Side-chain replacements in a minibinder against a bacterial Dabb family protein

The target is a bacterial Dabb family protein, with this sequence: MPIRHLVLLKFKPEVSAQQQAELEHAFCALQDAIADVISLEWGRNNSPEGLVKGFTHCFNLTFADDTGRARYLPHPVHQAFVAQLKPALDDVLVFDYTV

The starting minibinder has this sequence: SEREVERLTRMARRYGPRGAKIFILAVAAALRRQGLTPSEERELERILRELERGGDPFEVMLKMRDLVRRIMATPAGRERARRAAASSSSASAI

Predicted structure:
């Protein structure tokens, strides 16, 4: 059963547009470096309702099943990315569901 | 394979030369935190030396990706990765 892994990012105010772009590119590159990532799509938050709570980015990854997710989370490339990403964040929200 | 070459080419384009160097160094650090066999450490050192000697960052990045793929193909490599991620609790869920 495929799994959607949604990651919403809230960047620290001091994180520049250039640094955000570098992290966006690095997140997108996970789909090319980690075979378990079946697909990745993302976008900036454009919700008009005023309920965004400072979260500006959403990344939506797909795994074929929970075994694929279990390999992704500890994967060295993912962990290297997380080490770069986490210092730039004020907050992160992760929401996973089975399709 | 041709699909693998295509995927690696896309990876190189996303990173650019600066991003490729960052990828290589950040992944090397992650691998060392997880632990490496002596053979894996020697291969990692060869990769890093190639970068230090001015090797093409994209070629070096592909070698790093291949090393990681080989490590993660083994039960021992997956177990080392899992243990390291568990000890780094708050960061590992992204």
């Amino acid at each position: 059963m495929p799994i959607r892994h949604l990651v919403l990012l809230k960047f620290k105010p001091e994180v520049s547009a250039q640094q955000q772009a570098e992290l966006e590119h690095a997140f997108c590159a996970l789909q090319d470096a980690i075979a378990d990532v079946i697909s990745l799509e993302w976008g900036r938050n454009n919700s008009p309702e005023g309920l965004v709570k400072g979260f500006t980015h959403c990344f939506n990854l797909t795994f074929a099943d929970d075994t694929g997710r279990a390999r992704y989370l500890p994967h060295p490339v993912h962990q290297a990315f997380v080490a770069q990403l986490k210092p730039a964040l004020d907050d992160v929200l992760v929401f996973d569901y089975t399709v | 394979s041709e699909r693998e070459v295509e995927r690696l080419t896309r990876m190189a384009r996303r990173y650019g030369p600066r991003g490729a160097k960052i990828f290589i160094l950040a992944v090397a650090a992650a691998l060392r935190r997880q632990g490496l066999t002596p053979s894996e450490e020697r291969e990692l050192e060869r990769i890093l030396r190639e970068l230090e000697r001015g090797g093409d960052p994209f070629e070096v990045m592909l070698k790093m990706r291949d090393l990681v793929r080989r490590i993660m193909a083994t039960p021992a490599g997956r177990e080392r990765a899992r243990r390291a991620a568990a000890s780094s609790s708050s960061a590992s869920a992204i």

All structures and binding effects described here are predicted by computation, and none has been measured.

The first trial makes L31E in the binder's third helix, where leucine rests against target P76. Grafting L31E onto the starting design greatly loosens its predicted grip. The variant has no reliable bound structure, so its contacts are unknown. Proline offers a nonpolar ring, and a glutamate pressed against it would probably shed water without finding a compensating partner. The starting design remains the current lead.

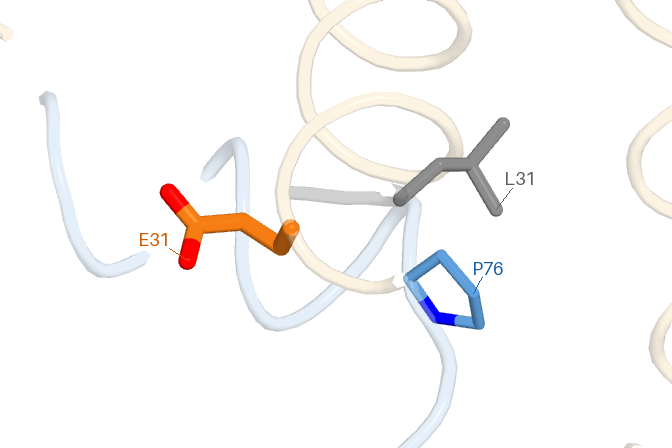
Binder L31E beside target P76, overlaid on the earlier pose, with the old side chain gray, the new one orange and the target blue. In every panel, a dashed line is a polar contact in that particular model; only those that persist from model to model count as bonds in the text.

The next trial pairs Q34Y with M72Y. Binder Q34, in the third helix, hydrogen bonds to the backbone of target P74 and lies against P76, while binder M72, in the fifth, touches target H75 and P76. The double variant loses a great deal of predicted affinity. No dependable pose emerges. Two rigid rings may crowd this patch, but neither replacement can be blamed individually.

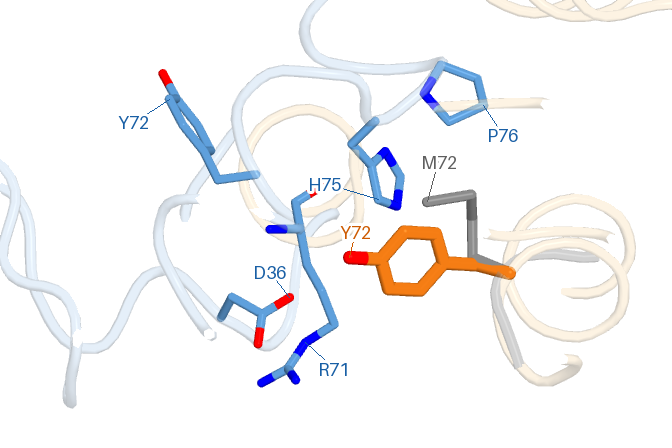
M72Y overlaid on the earlier pose, with target D36, R71, Y72, H75 and P76.

R14E changes an arginine in the binder's second helix that lies along target C28 and A29 and forms a salt bridge with D32. It leaves the modelled hold far looser than that of the current lead. Glutamate packs only on target H25, although binder M11 gains contact with target A29. The likely trouble is a negative charge near the acidic D32, together with the lost packing.

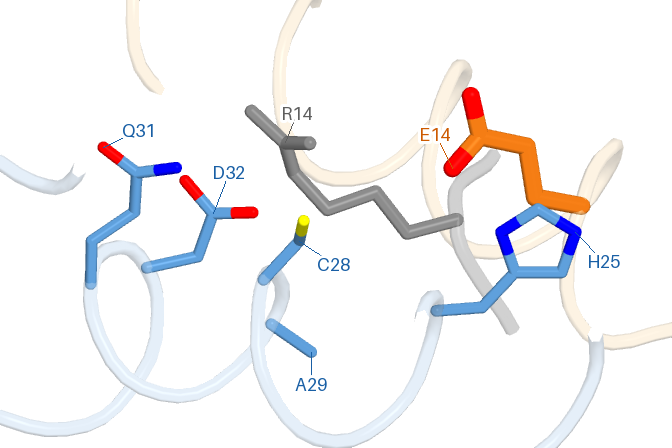
R14E with target H25, C28, A29, Q31 and D32.

R14L puts an uncharged side chain in place of the same arginine. This replacement is expected to leave affinity about intact. Leucine gives up the salt bridge but still covers target C28 and A29, and adds packing and a backbone hydrogen bond with H25. The bridge therefore seems dispensable in this design when other contacts compensate. With no clear gain, R14 stays.

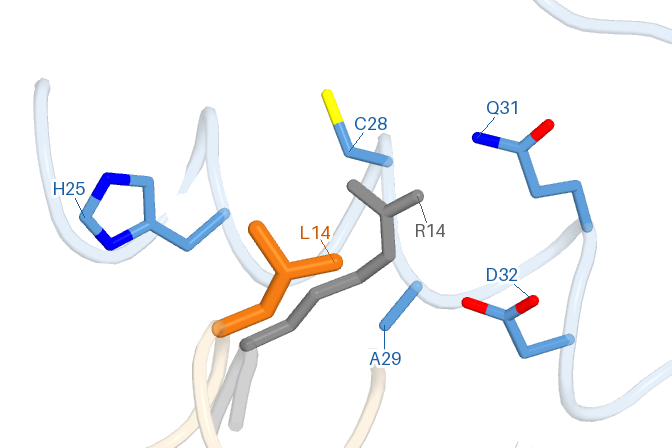
R14L in the starting design, with target H25, C28, A29, Q31 and D32.

R18W replaces an arginine in the binder's third helix that pairs with target E22. The prediction puts it far behind the current lead. Tryptophan only grazes E22. An exposed carboxylate probably suits a long, flexible, positive partner much better than a neutral ring.

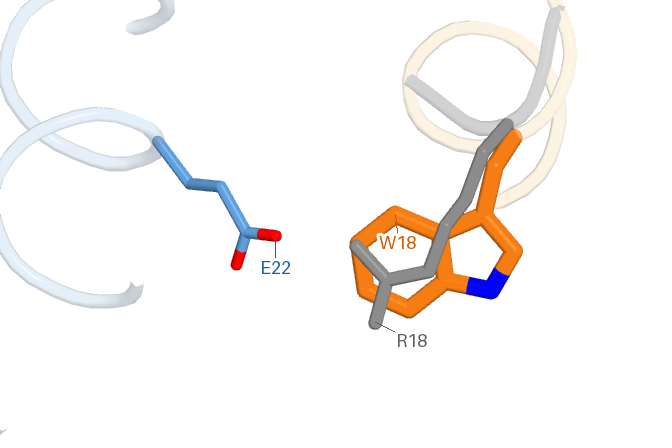
R18W with target E22.

L31R returns to the binder leucine that sits on target P76. With L31R, computed binding comes out much weaker than for the current lead. Again no trustworthy pose is found. Since both charges fare badly, the position appears to need a nonpolar side chain, whether for covering the proline or for supporting the binder's fold.

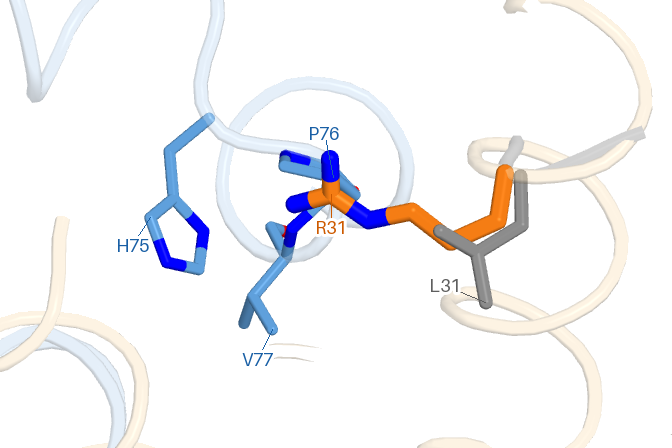
L31R overlaid on the earlier pose, with target H75, P76 and V77.

The following trial combines Q34F and A93Q. Binder Q34 contacts target P74 and P76, and A93, in the binder's tail, lightly brushes target H5, L73 and V94. Grafting the pair onto the current lead sharply loosens its modelled grip. Glutamine at 93 makes the same faint contacts as alanine. Phenylalanine still packs on P76 but cannot hydrogen bond to the P74 backbone, a plausible cause that this pair alone cannot establish.

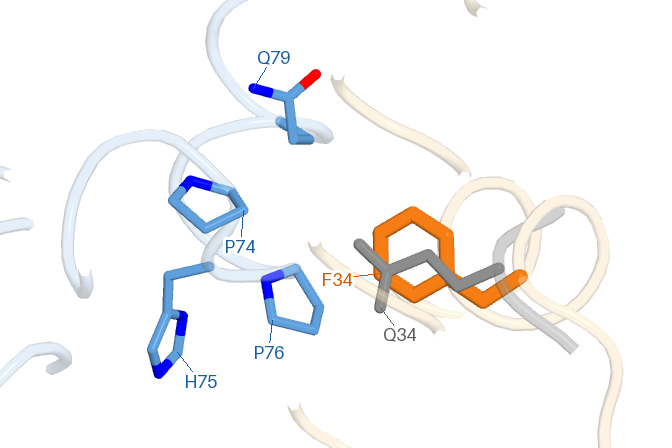
Q34F, from the pair with A93Q, beside target P74, H75, P76 and Q79.

Next come R10P and I94A together. Binder R10, in the second helix, forms a salt bridge with target D32. I94, the binder's terminal residue, packs on target V82, L85 and V92 and makes a backbone hydrogen bond to H5. This variant gains predicted affinity. Proline hardly touches D32, and alanine gives up the hydrophobic packing while keeping the bond to H5 and adding a backbone bond to target Y72. A smaller side chain may let the tail settle better, but the contacts do not fully explain the gain, and the credit cannot be divided. Both replacements are carried forward in the new current lead.

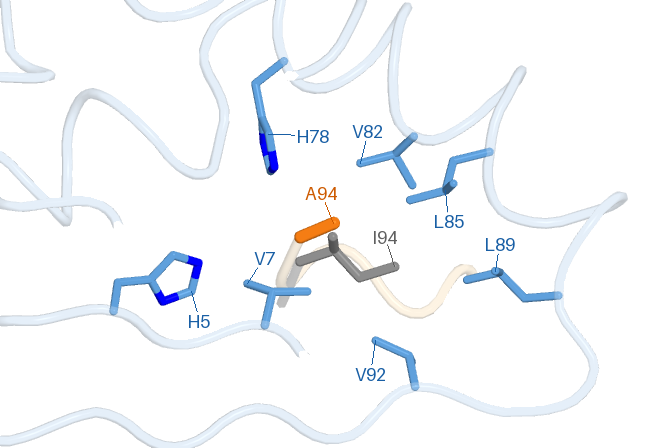
I94A with target H5, V7, H78, V82, L85, L89 and V92.

R14L is now combined with R69L. Binder R14 contacts target C28, A29 and D32, while R69, in the fifth helix, only skims D32 and A33. The pair leaves the predicted hold far looser. L14 packs on target H25 and A29, and L69 makes no lasting contact. The salt bridge from binder R18 to target E22 also disappears, as does the packing of binder A30 on target A80 and binder Q34 on target P76.

The earlier tolerance of R14L casts suspicion on R69L, but that design still had R10. With all three arginines gone, target D32 may simply have too few partners.

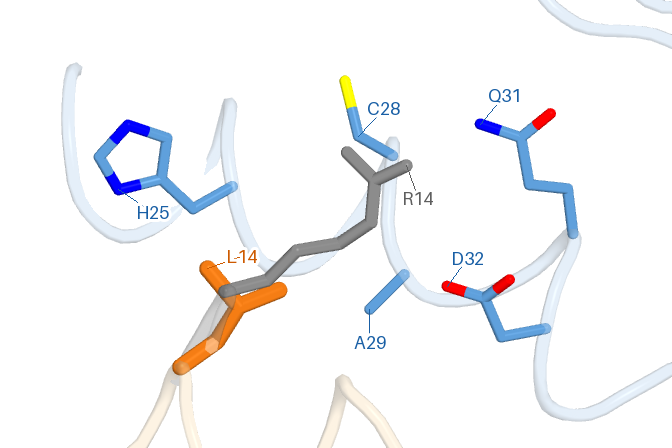
R14L, from the pair with R69L, beside target H25, C28, A29, Q31 and D32.

I22V shortens a residue in the binder's third helix that just reaches target Q84. It is expected to leave affinity essentially unchanged. Valine makes the same marginal contact, so the missing carbon probably contributes little. The current lead keeps I22.

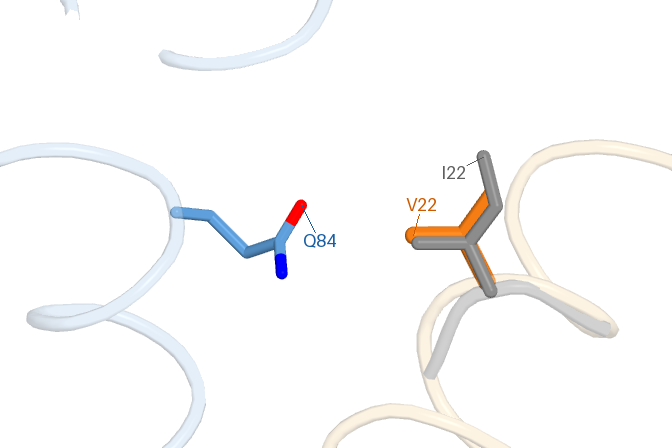
I22V with target Q84.

Another trial joins P10H with S89W. Binder P10 is in faint contact with target D32, as is S89, in the tail, with target K86. The pair is predicted to fall far behind the current lead. Histidine remains at the fringe of D32, and tryptophan packs on target K86 and V92. Meanwhile binder Y15 loses contact with target A26, and binder A93 loses a backbone hydrogen bond to target H5. The large ring may displace the tail, though the histidine could also be responsible. Added packing evidently need not improve the interface as a whole.

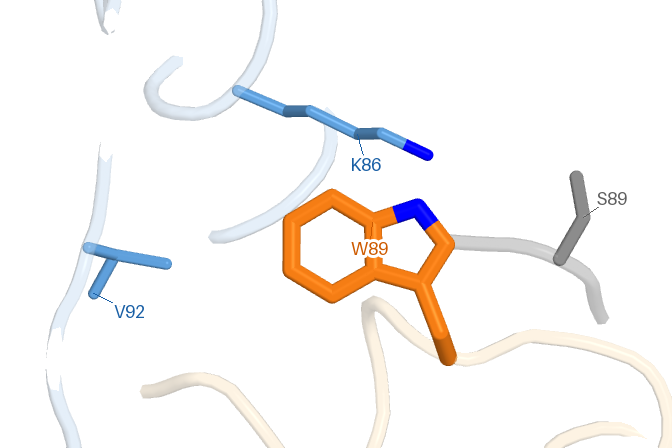
S89W with target K86 and V92, the earlier binder overlaid on the new pose.

Q34T shortens the binder glutamine that bonds to the backbone of target P74 and rests on P76. With Q34T, modelled binding comes out weaker than for the current lead. Threonine makes no steady target contact, probably because it is too short despite being polar. Binder M11 gains a backbone hydrogen bond with target D32, but binder Y15 slips off target A26 and the bond from binder A93 to target H5 is lost.

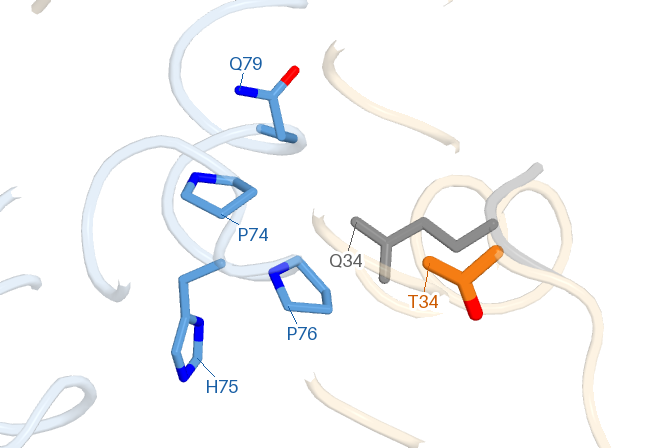
Q34T with target P74, H75, P76 and Q79.

Q34F now replaces the same glutamine on its own. Grafting it onto the current lead greatly loosens the computed grip. The ring packs on target P76 without a hydrogen bond to P74, and binder A30 loses its contact with P76. Here the cost belongs to Q34F alone. Alongside the threonine and tyrosine trials, it suggests that the site needs a slender side chain with both reach and a well-placed hydrogen bond donor.

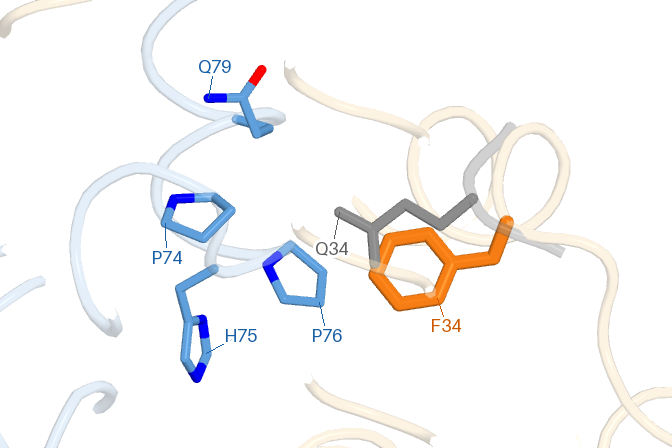
Q34F as a single replacement, with target P74, H75, P76 and Q79.

R14S and A85G are tried together. Binder R14 spans target C28, A29 and D32, and A85, in the sixth helix, sits against target P74. The variant loses much of its predicted affinity. Serine packs on target H25 and hydrogen bonds to its backbone, while glycine scarcely reaches P74. Nearby contacts rearrange: binder M11 trades target D32 for A29, binder Y15 leaves A29 and bonds to target Q84, and the salt bridge from binder R18 to target E22 breaks. Both replacements remove packing surface, and glycine can also destabilize a helix, so either could contribute.

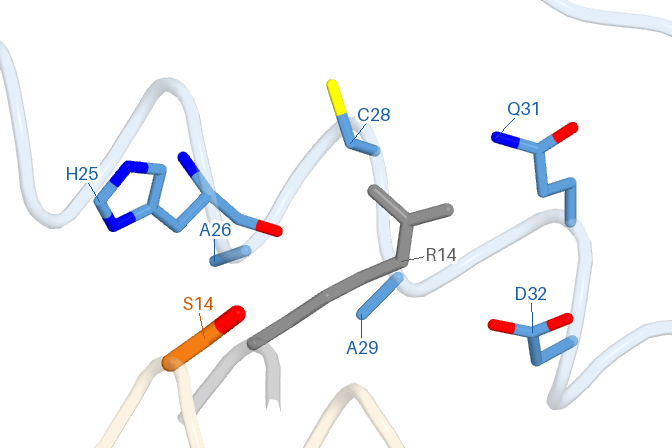
R14S with target H25, A26, C28, A29, Q31 and D32.

M72F changes the binder methionine lying on target H75 and P76. It leaves the modelled hold looser than that of the current lead. Phenylalanine keeps both contacts and adds one with target R71, so the contacts do not explain the decline. Methionine's flexibility may allow a better fit than a rigid ring can achieve.

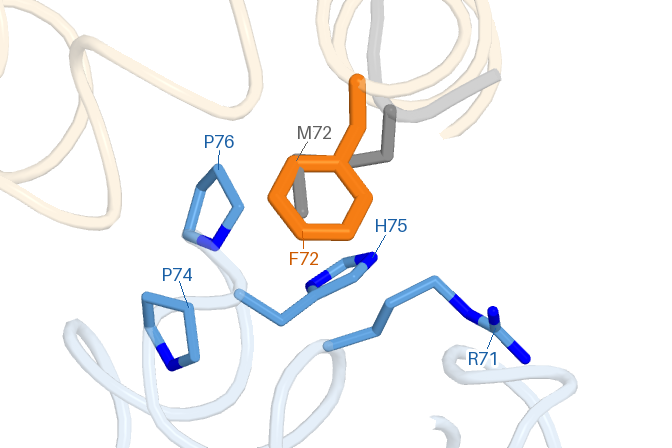
M72F with target R71, P74, H75 and P76.

A81W enlarges an alanine in the binder's sixth helix that packs against target P74. It is expected to lower affinity severely. No convincing bound structure is obtained. Where a methyl group already reaches the target, there is probably no room for tryptophan.

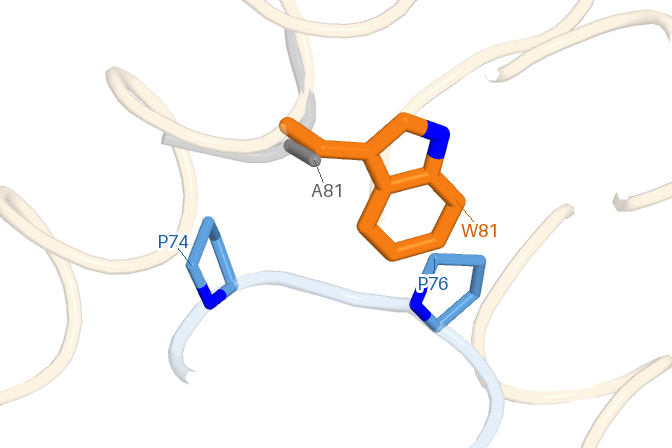
A81W overlaid with target P74 and P76.

V27R replaces a valine in the binder's third helix that meets target V77. In the prediction it trails the current lead by a wide margin. Its placement on the target is too uncertain to assign contacts. A long, charged side chain probably fits poorly where two small hydrophobic ones meet.

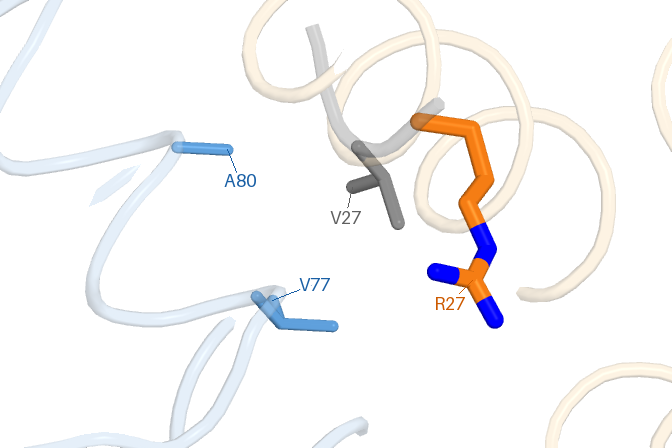
V27R with target V77 and A80.

Y15L changes a tyrosine in the binder's second helix that, in the current lead, covers target A26 and A29. With Y15L, predicted binding comes out stronger. Leucine retains both contacts. Elsewhere binder R18 adds packing on target E22, binder F23 reaches target A33, and binder R65 hydrogen bonds to the backbone of target D32. A compact aliphatic side chain may suit the two alanines and let neighboring residues draw closer. Y15L is carried forward.

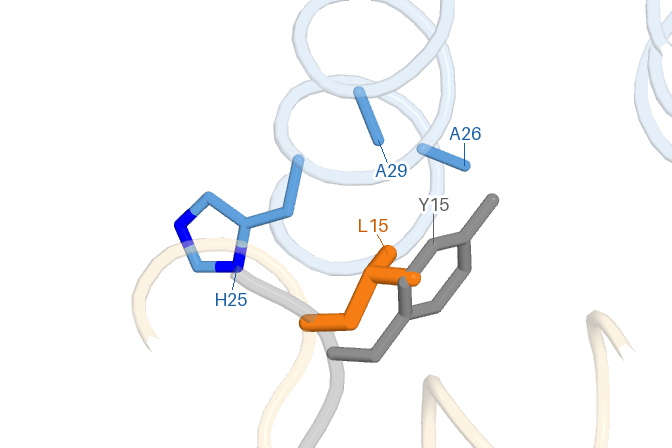
Y15L with target H25, A26 and A29.

The best design overall carries R10P, Y15L and I94A. It is predicted to bind far better than the starting design, and its interface is modelled with confidence. Its sequence is: SEREVERLTPMARRLGPRGAKIFILAVAAALRRQGLTPSEERELERILRELERGGDPFEVMLKMRDLVRRIMATPAGRERARRAAASSSSASAA

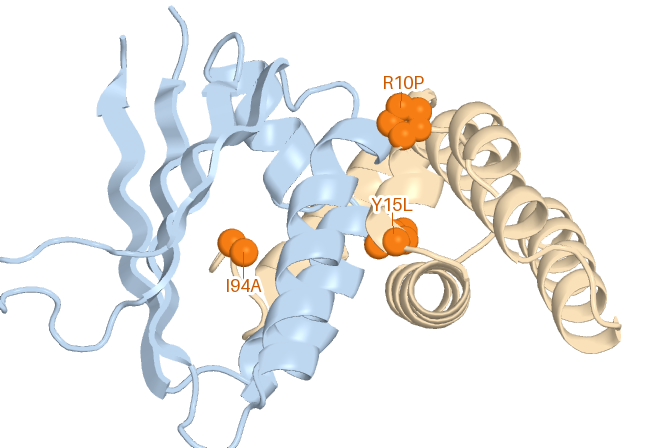
The final complex, with the target pale blue, the binder pale orange and the side chains that differ from the start as orange spheres.

For this target, the predictions favor close, mostly nonpolar packing around P74, H75, P76 and V77. The binder supplies it with hydrophobic V27 and L31, flexible M72 and small A81, supported by F23, A30, V68 and A85, while Q34 reaches in to hydrogen bond with the target backbone. Charges at binder positions 27 and 31, aromatic rings at 34, 72 and 81, and a short threonine at 34 are all disfavored.

Along the target helix from E22 to A33, the predictions favor leucine over tyrosine at binder position 15, against the target's alanines, and arginine at 18, facing target E22. Binder position 14 does well with a side chain that covers target C28 and A29. Arginine also pairs with target D32 and is the safer choice, since leucine is tolerated only in the starting design and glutamate is disfavored. Binder R65 and R69 add hydrogen bonds to the D32 backbone.

At the tail, the best-predicted design uses a small A94, introduced together with P10, whose backbone bonds to target H5, Y72 and H78. Throughout, the predictions favor side chains that fit the available space and preserve their neighbors' contacts over those that merely add bulk.